The target is a YlxR family protein from the Terrabacteria group.

Target sequence: MRNNKIPMRSCVGCREKKEKKDLLRIVRTPDMEIKIDPKGKAPGRGAYLCKKEECLHKAIKNKNLSRALEMELSDDLIVELNNQVLKHE

Starting nanobody, numbered sequentially rather than by an antibody scheme: QLQLVESGGGLVQAGGSLRLSCTASGSTNSMGWFRQGPGKEREFVAYIFIRFGDTYYADSVKGRFTISRDNAKNTLYLQMNSLKSEDTAVYYCAAFLRRGGRWNEVWGKGTRVTVSS

A model of the two together, with the target as the first chain:
Amino acid sequence: MRNNKIPMRSCVGCREKKEKKDLLRIVRTPDMEIKIDPKGKAPGRGAYLCKKEECLHKAIKNKNLSRALEMELSDDLIVELNNQVLKHE
Amino acid sequence: QLQLVESGGGLVQAGGSLRLSCTASGSTNSMGWFRQGPGKEREFVAYIFIRFGDTYYADSVKGRFTISRDNAKNTLYLQMNSLKSEDTAVYYCAAFLRRGGRWNEVWGKGTRVTVSS
């Protein structure tokens, strides 16, 4: 989408609206896999998260991440997601 | 420089118990246990968020293994109960942290656990 407005999305952890470029996109792909999508271009159902450990923790504890992706998160995926958040923080 | 020292590995009979320890020389964001069995790739076992205390487990060890931490001693524990032959592996302690703007993963040298029938 081309426009002069800066794209904004809400973090599923803290619920604050922020520039899309400052958020980490988590995507459920069409083949029902959950991936980190740092460039924001992968096809599928997306959720956005601040690049902060605190926001991932909130999104998991309140079930907002699994709800947004419409899929249960395995513990090993949660661990991978946390490491990716720390990597980008 | 962060260092991790594991201990507690050994030979144990199936159905038995063992406790692994891992002492960190400094603060970390999270820590975990990973293992590598014969002819297998290293796999996730258990993980803890230090700040929040949340714990996570591989499905294969849920209900049998418990991760915990003594914050005063910077020591991570893995209590392993109801051990099976499939649990035979080298167990690695790992720590994850951002330091000086850089992502760091630090791994211990591993401690061997052998479960005999």

All structures and outcomes here are computational predictions that have not been tested experimentally.

## Mutant 1: Y47W+F52T

Binder Tyr47 rests on target Val79 and hydrogen-bonds to Asn82 and Asn83, while binder Phe52 covers target Glu53, Glu54 and His57. The Y47W+F52T variant is predicted to lose affinity against the starting parent. Trp47 keeps Val79 but neither hydrogen bond, and Thr52 reaches only His57, to which it hydrogen-bonds. Either the missing tyrosine hydroxyl or the reduced coverage at 52 could be responsible.

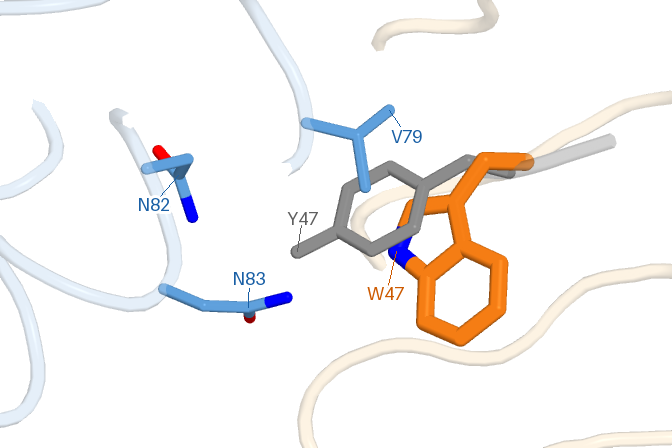
Y47W beside target Val79, Asn82 and Asn83, with the old side chain gray, the new one orange and the target residues blue. The close-ups each come from a single predicted structure, whose polar contacts are dashed; the description keeps to bonds found in a majority of the models.

## Mutant 2: S30W

Binder Ser30 only grazes target Asn82, Asn83 and Leu86. S30W probably impairs binding, according to the prediction. Trp30 lies against Asn82 and Leu86 and hydrogen-bonds to target Glu53, while binder Arg98 loses its bond to the backbone of target Glu89. The bulky indole may cost more to accommodate than its contacts return.

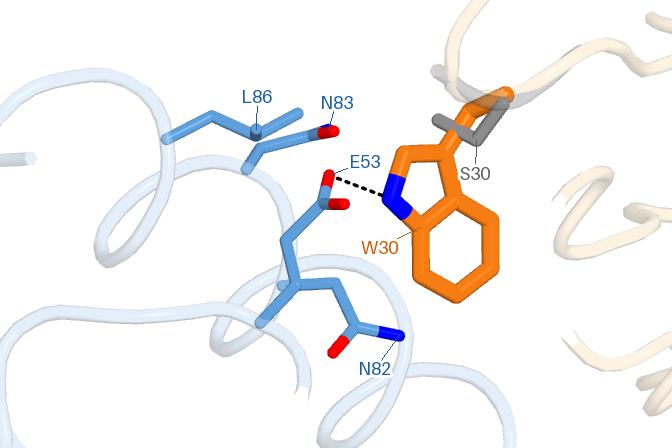
S30W with target Glu53, Asn82, Asn83 and Leu86.

## Mutant 3: F52L

Leucine replaces the binder ring that spans target Glu53, Glu54 and His57. The predicted affinity of F52L trails the parent's. Leu52 touches only His57, binder Tyr47 loses its bond to target Asn82, and binder Asn29 leaves target Leu86. Hydrophobicity alone seems insufficient, perhaps because a branched chain covers less of this helix than a flat ring.

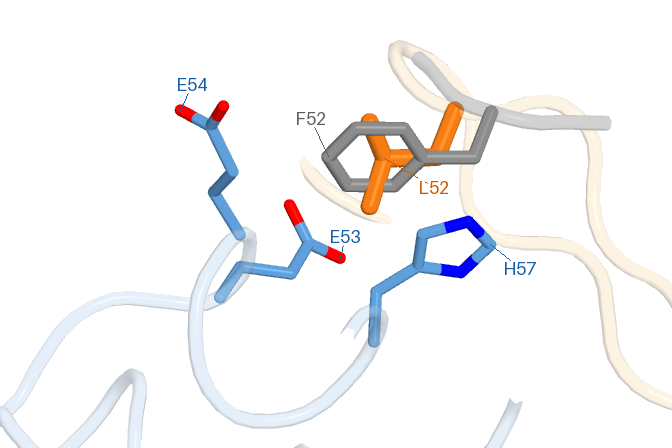
F52L beside target Glu53, Glu54 and His57.

## Mutant 4: F52Y

This substitution adds a hydroxyl to the same ring over target Glu53, Glu54 and His57. The F52Y variant is expected to keep its affinity. Tyr52 holds Glu53 and His57, although Glu54 loses both the ring contact and its salt bridge with binder Arg51. Keeping an aromatic face appears to be enough. With nothing gained, the parent retains Phe52.

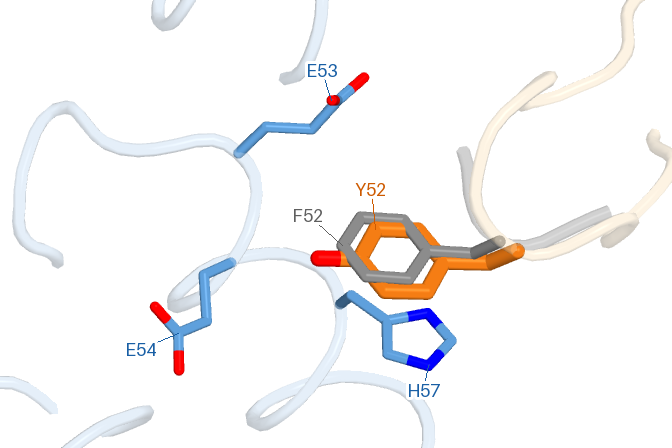
F52Y with target Glu53, Glu54 and His57.

## Mutant 5: R98V

Binder Arg98 hydrogen-bonds to the backbone of target Leu86, Lys87 and Glu89, and leans on Glu89. R98V is predicted to make little difference to binding, and is not carried forward. Val98 gives up those bonds for a nonpolar contact with Leu86. That contact may compensate, or bonds to a potentially mobile chain end may be worth little.

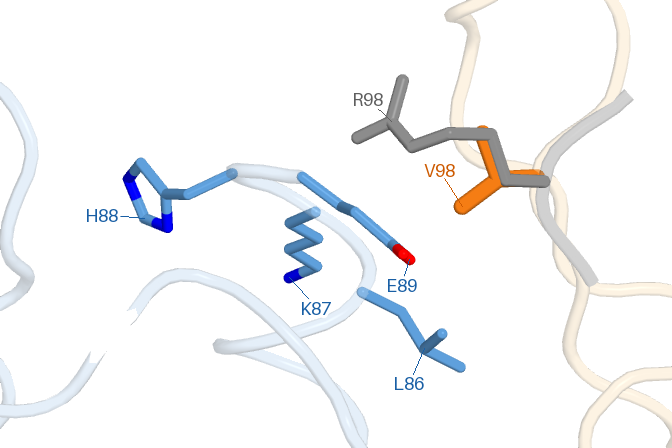
R98V near target Leu86, Lys87, His88 and Glu89.

## Mutant 6: S30W+W103E

Binder Ser30 skims target Asn82, Asn83 and Leu86, and binder Trp103 sits against target Asn83, Leu86 and Lys87. The computed affinity of S30W+W103E falls below the parent's. Trp30 meets Asn82 and Leu86, Glu103 finds no lasting partner, and binder Arg98 loses its bond to Lys87. S30W was already unfavorable alone, so the glutamate's share is unclear.

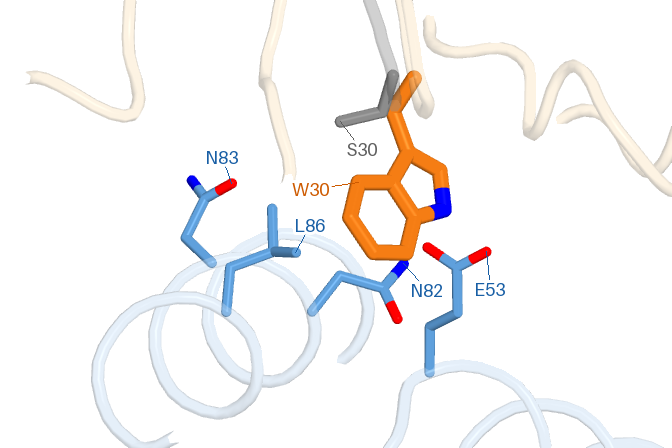
S30W in the double mutant, with target Glu53, Asn82, Asn83 and Leu86.

## Mutant 7: N29W

Binder Asn29 lies against target Leu86. The N29W variant loses affinity in the prediction. Trp29 leaves Leu86 and merely brushes target Glu53, suggesting that the large ring cannot settle where the asparagine fits.

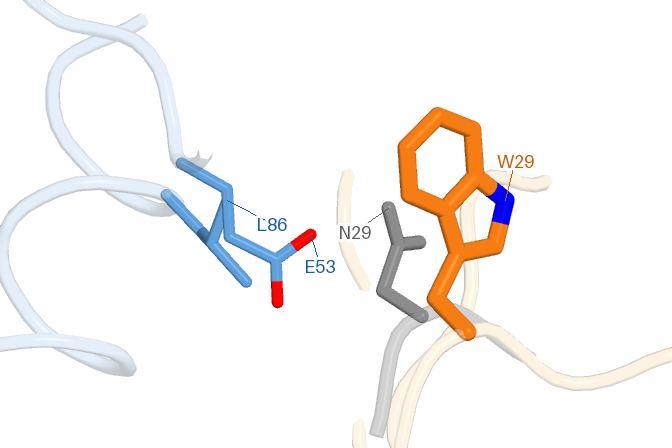
N29W with target Glu53 and Leu86.

## Mutant 8: Y56K+W103I

Binder Tyr56 covers target Asp75, Ile78 and Val79, and binder Trp103 meets target Asn83, Leu86 and Lys87. Y56K+W103I is predicted to impair binding severely. Lys56 keeps Asp75 and Ile78 but forms no salt bridge, Ile103 makes no stable contact, and binder Arg98 loses its bond to Lys87. A charge beside nonpolar Ile78 and Val79 may be costly, but the two substitutions' effects cannot be separated.

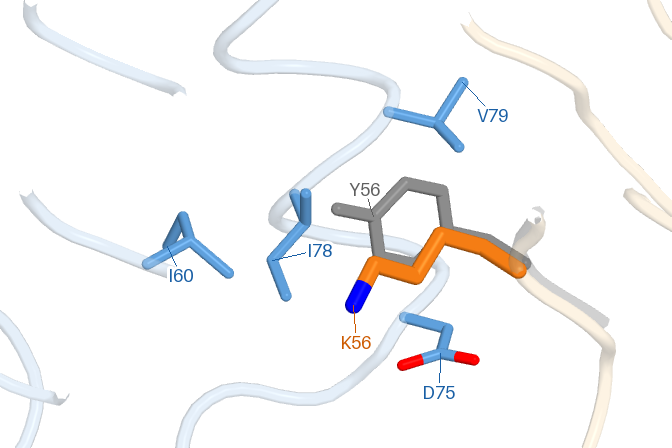
Y56K among target Ile60, Asp75, Ile78 and Val79.

## Mutant 9: W103P

Proline replaces the binder indole resting on target Asn83, Leu86 and Lys87. The predicted affinity of W103P exceeds the parent's, so this mutant becomes the new parent. Pro103 has no persistent target contact, and binder Arg98 loses its backbone hydrogen bonds, although binder Asn104 now touches Lys87. These contacts do not explain the gain. Proline restricts the backbone and might favor a useful loop shape.

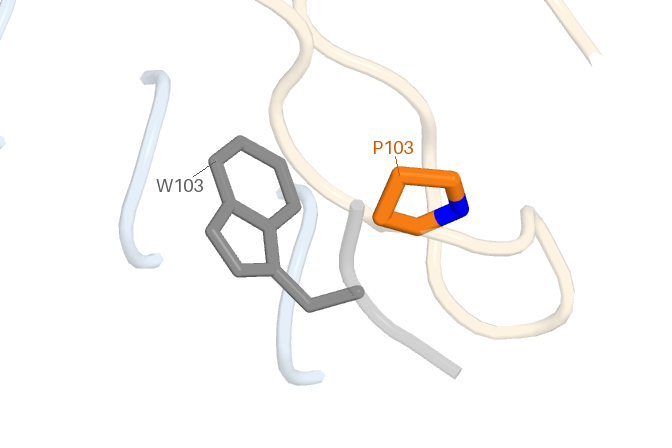
W103P with the old binder overlaid on the new pose, and no target residue close enough to draw.

## Mutant 10: F52N

A small amide replaces binder Phe52, which still spans target Glu53, Glu54 and His57. The F52N variant is predicted to lose much of its affinity. Asn52 scarcely reaches His57, and binder Asp54 loses its hydrogen bond to that histidine. New bonds from binder Asn29 to target Glu53 and from binder Ser30 to target Asn82 apparently cannot replace the ring's packing.

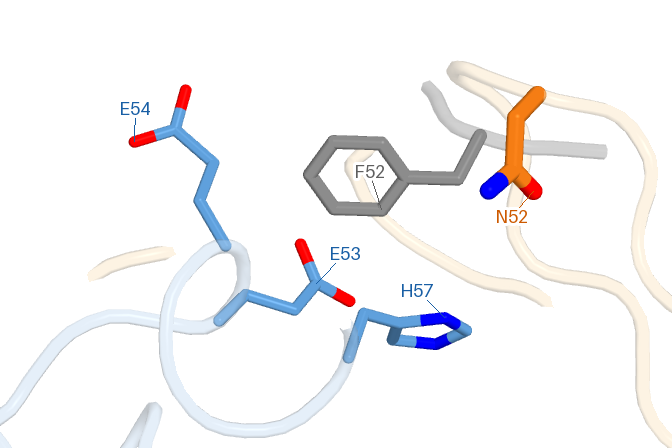
F52N beside target Glu53, Glu54 and His57.

## Mutant 11: D54L

Binder Asp54 hydrogen-bonds to target His57. D54L probably weakens binding, going by the model. Leu54 touches His57 but cannot hydrogen-bond through its side chain, and the pose shifts. Binder Tyr56 now bonds to the histidine, while binder Tyr47 loses its bonds to target Asn82 and Asn83. The aspartate may help hold the binder in register.

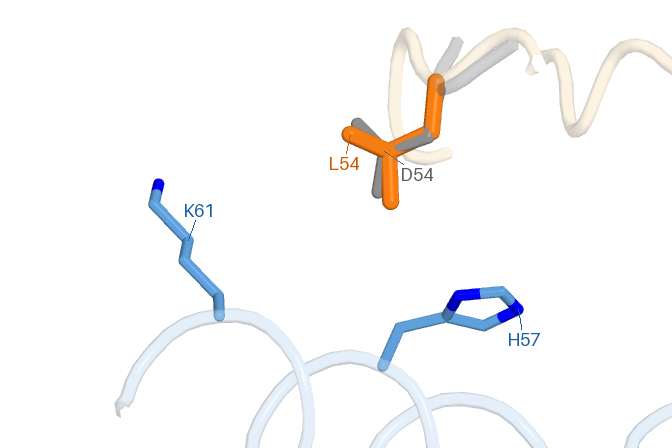
D54L with target His57 and Lys61.

## Mutant 12: F96Y

Binder Phe96 rests against target Asn83. The modelled affinity of F96Y is lower than the parent's. Tyr96 keeps that contact and adds a hydrogen bond to Asn83, so the contacts offer no explanation. Possibly the bond fails to repay the cost of stripping water from the hydroxyl.

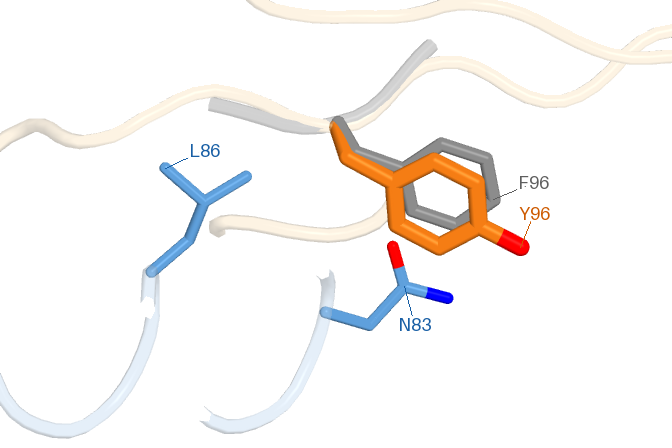
F96Y near target Asn83 and Leu86.

## Mutant 13: L97R

Binder Leu97 makes only glancing contact with target Leu86. The L97R variant is predicted to keep about the same affinity, and the parent stays unchanged. Arg97 is just as peripheral, which may explain the tolerance. Elsewhere, binder Asn29 gains a bond to target Glu53 and binder Phe49 meets target His57, without evident benefit.

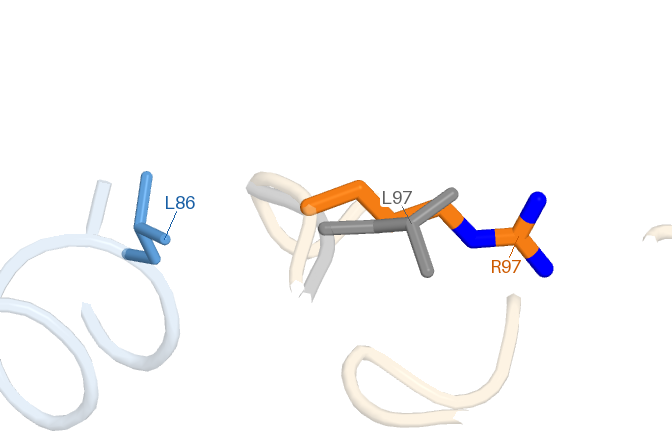
L97R beside target Leu86.

## Mutant 14: F52K

Lysine takes the place of binder Phe52 over target Glu53, Glu54 and His57. F52K is expected to impair binding greatly. Lys52 lies against His57 alone and forms no salt bridge with either glutamate. A complementary charge on a flexible chain seems a poor replacement for a ring here.

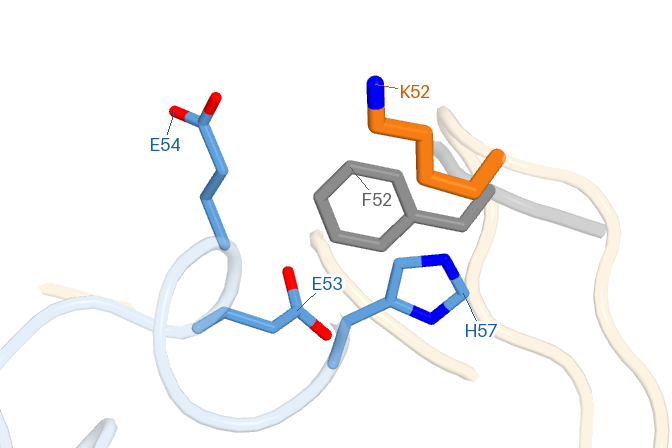
F52K with target Glu53, Glu54 and His57.

## Mutant 15: D54Q+Y56M

In this parent, binder Asp54 bonds to target His57, and binder Tyr56 touches target Asp75 and Ile78. The predicted affinity of D54Q+Y56M trails the parent's. Gln54 preserves the hydrogen bond, and Met56 keeps the tyrosine's partners while adding target Val79, so the contacts do not account for the drop. Losing the charge at 54 or the rigid ring at 56 could matter.

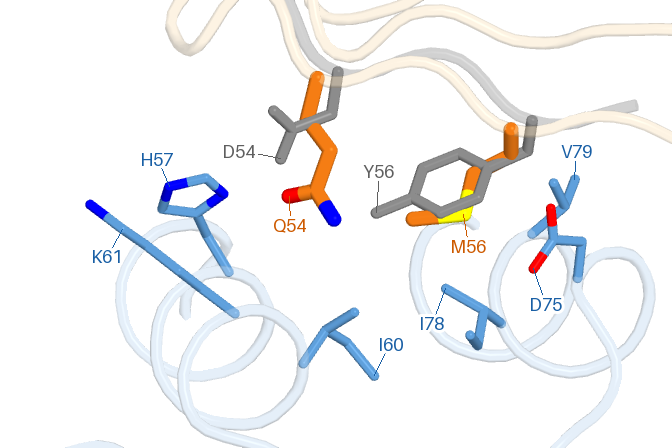
D54Q+Y56M with target His57, Lys61, Asp75, Ile78 and Val79.

## Mutant 16: F49V+P103Y

Binder Phe49 presses on target Asn82, while binder Pro103 has no regular partner. The F49V+P103Y variant is predicted to gain substantial affinity and becomes the parent. Val49 only skims target Glu53 and Asn82, while Tyr103 lies on target Leu86 and Lys87. Binder Arg98 regains its bonds to the Leu86 and Lys87 backbone, and binder Asn29 bonds to Glu53, though binder Tyr47 loses its bond to Asn82. Less crowding at 49, renewed packing at 103, or both could explain the gain.

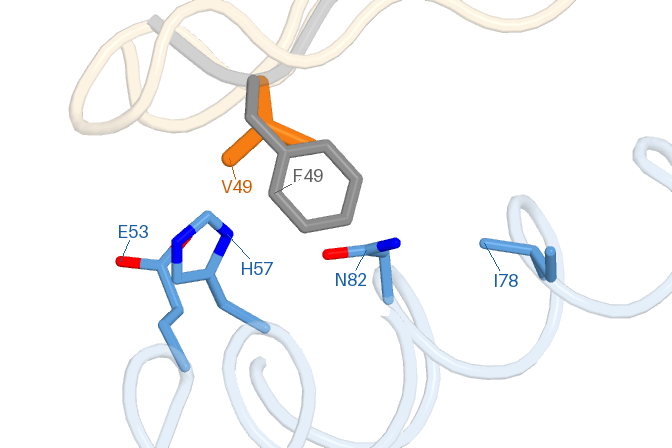
F49V among target Glu53, His57, Ile78 and Asn82.

## Mutant 17: F52N

Binder Phe52 covers target Glu53, Glu54 and His57 in the new parent too. F52N is again predicted to damage binding severely. Asn52 hardly meets His57, and binder Asp54 again loses its bond there. The repeat suggests that the ring also supports the neighboring hydrogen bond.

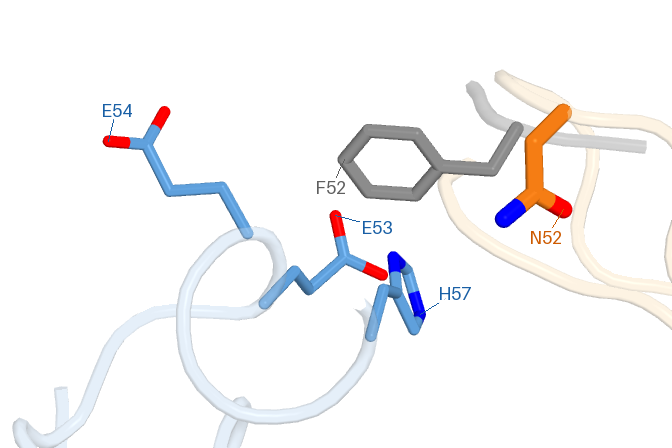
F52N near target Glu53, Glu54 and His57.

## Mutant 18: F52N+F96Y

This pair replaces binder Phe52, on target Glu53, Glu54 and His57, and binder Phe96, on target Asn83. The computed affinity of F52N+F96Y falls far below the parent's. Asn52 hydrogen-bonds to His57, Tyr96 touches Asn83 without bonding, and binder Arg51 gains a salt bridge to Glu53 as binder Asn29 loses its bond there. Each substitution was unfavorable alone, and the new polar contacts seem unable to make up for the missing ring.

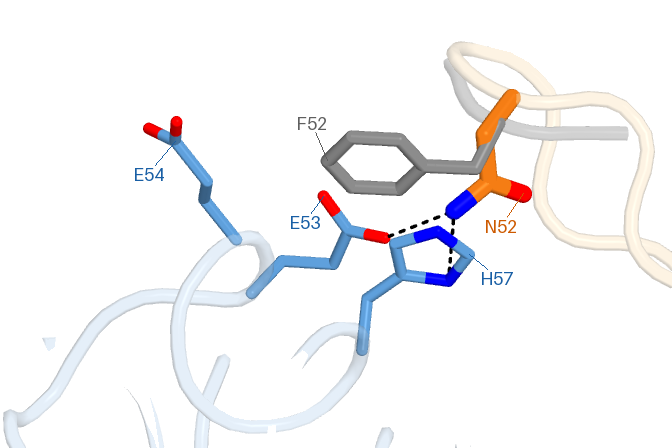
F52N in the double mutant, with target Glu53, Glu54 and His57.

## Mutant 19: Y47W+R51N

Binder Tyr47 contacts target Val79, Asn82 and Asn83, hydrogen-bonding to the last, and binder Arg51 forms a salt bridge with target Glu54. The Y47W+R51N variant is predicted to lose affinity. Trp47 retains only Val79, and Asn51 just brushes target Glu53. Both positions give up polar interactions, and either loss could contribute.

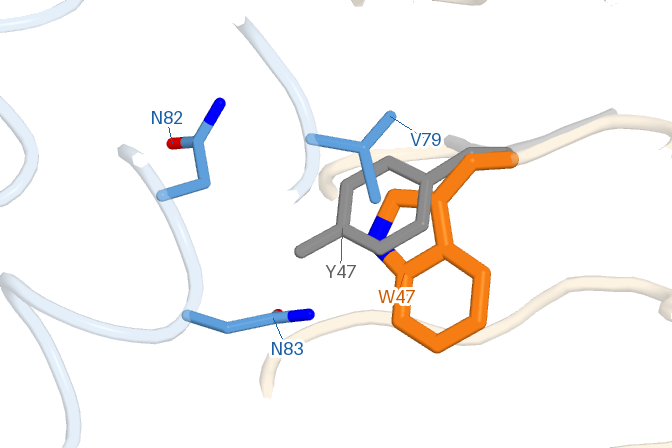
Y47W with target Val79, Asn82 and Asn83.

## What the predictions favor

The best design is mutant 16, which differs from the start by F49V+W103Y and is predicted to bind far better, with a confidently modelled interface.

Final sequence: QLQLVESGGGLVQAGGSLRLSCTASGSTNSMGWFRQGPGKEREFVAYIVIRFGDTYYADSVKGRFTISRDNAKNTLYLQMNSLKSEDTAVYYCAAFLRRGGRYNEVWGKGTRVTVSS

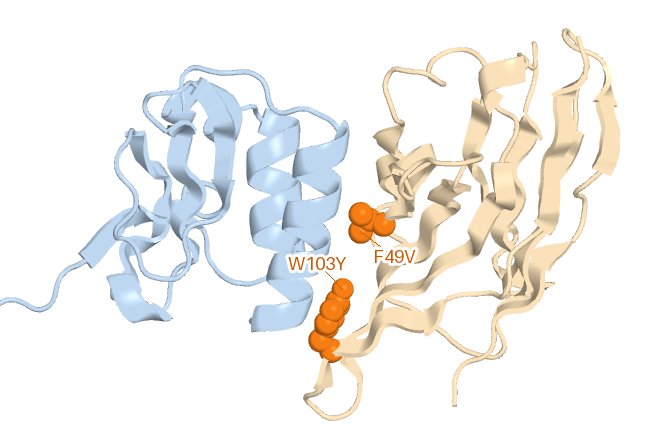
The whole final complex, with the target pale blue, the binder pale orange and the F49V+W103Y side chains as orange spheres.

The clearest predicted preference is for an aromatic ring at binder position 52, either Phe or Tyr, over target Glu53 and His57. Beside it, the predictions favor binder Asp54, which in the final model bonds to His57 and forms a salt bridge with target Lys61.

Along the target helix from Asp75 to Lys87, binder Phe44, Tyr47, Tyr56, Phe96 and Tyr103 supply aromatic packing, with Tyr47 also bonding to target Asn83. Binder Tyr57 and Lys62 add polar contacts to target Asp75, though they and Phe44 were never varied. The smaller Val49 and aromatic Tyr103 are favored as a pair, while binder positions 97 and 98 tolerate the substitutions tried.

The predictions argue against Leu and especially Asn or Lys at binder position 52, Trp at 29 or 30, Leu at 54 and Tyr at 96. Trp at 47 and nonaromatic residues at 56 also look unfavorable, but appear only in double mutants. Extra contacts alone are a poor guide against this target, since several mutants add them and still lose predicted affinity.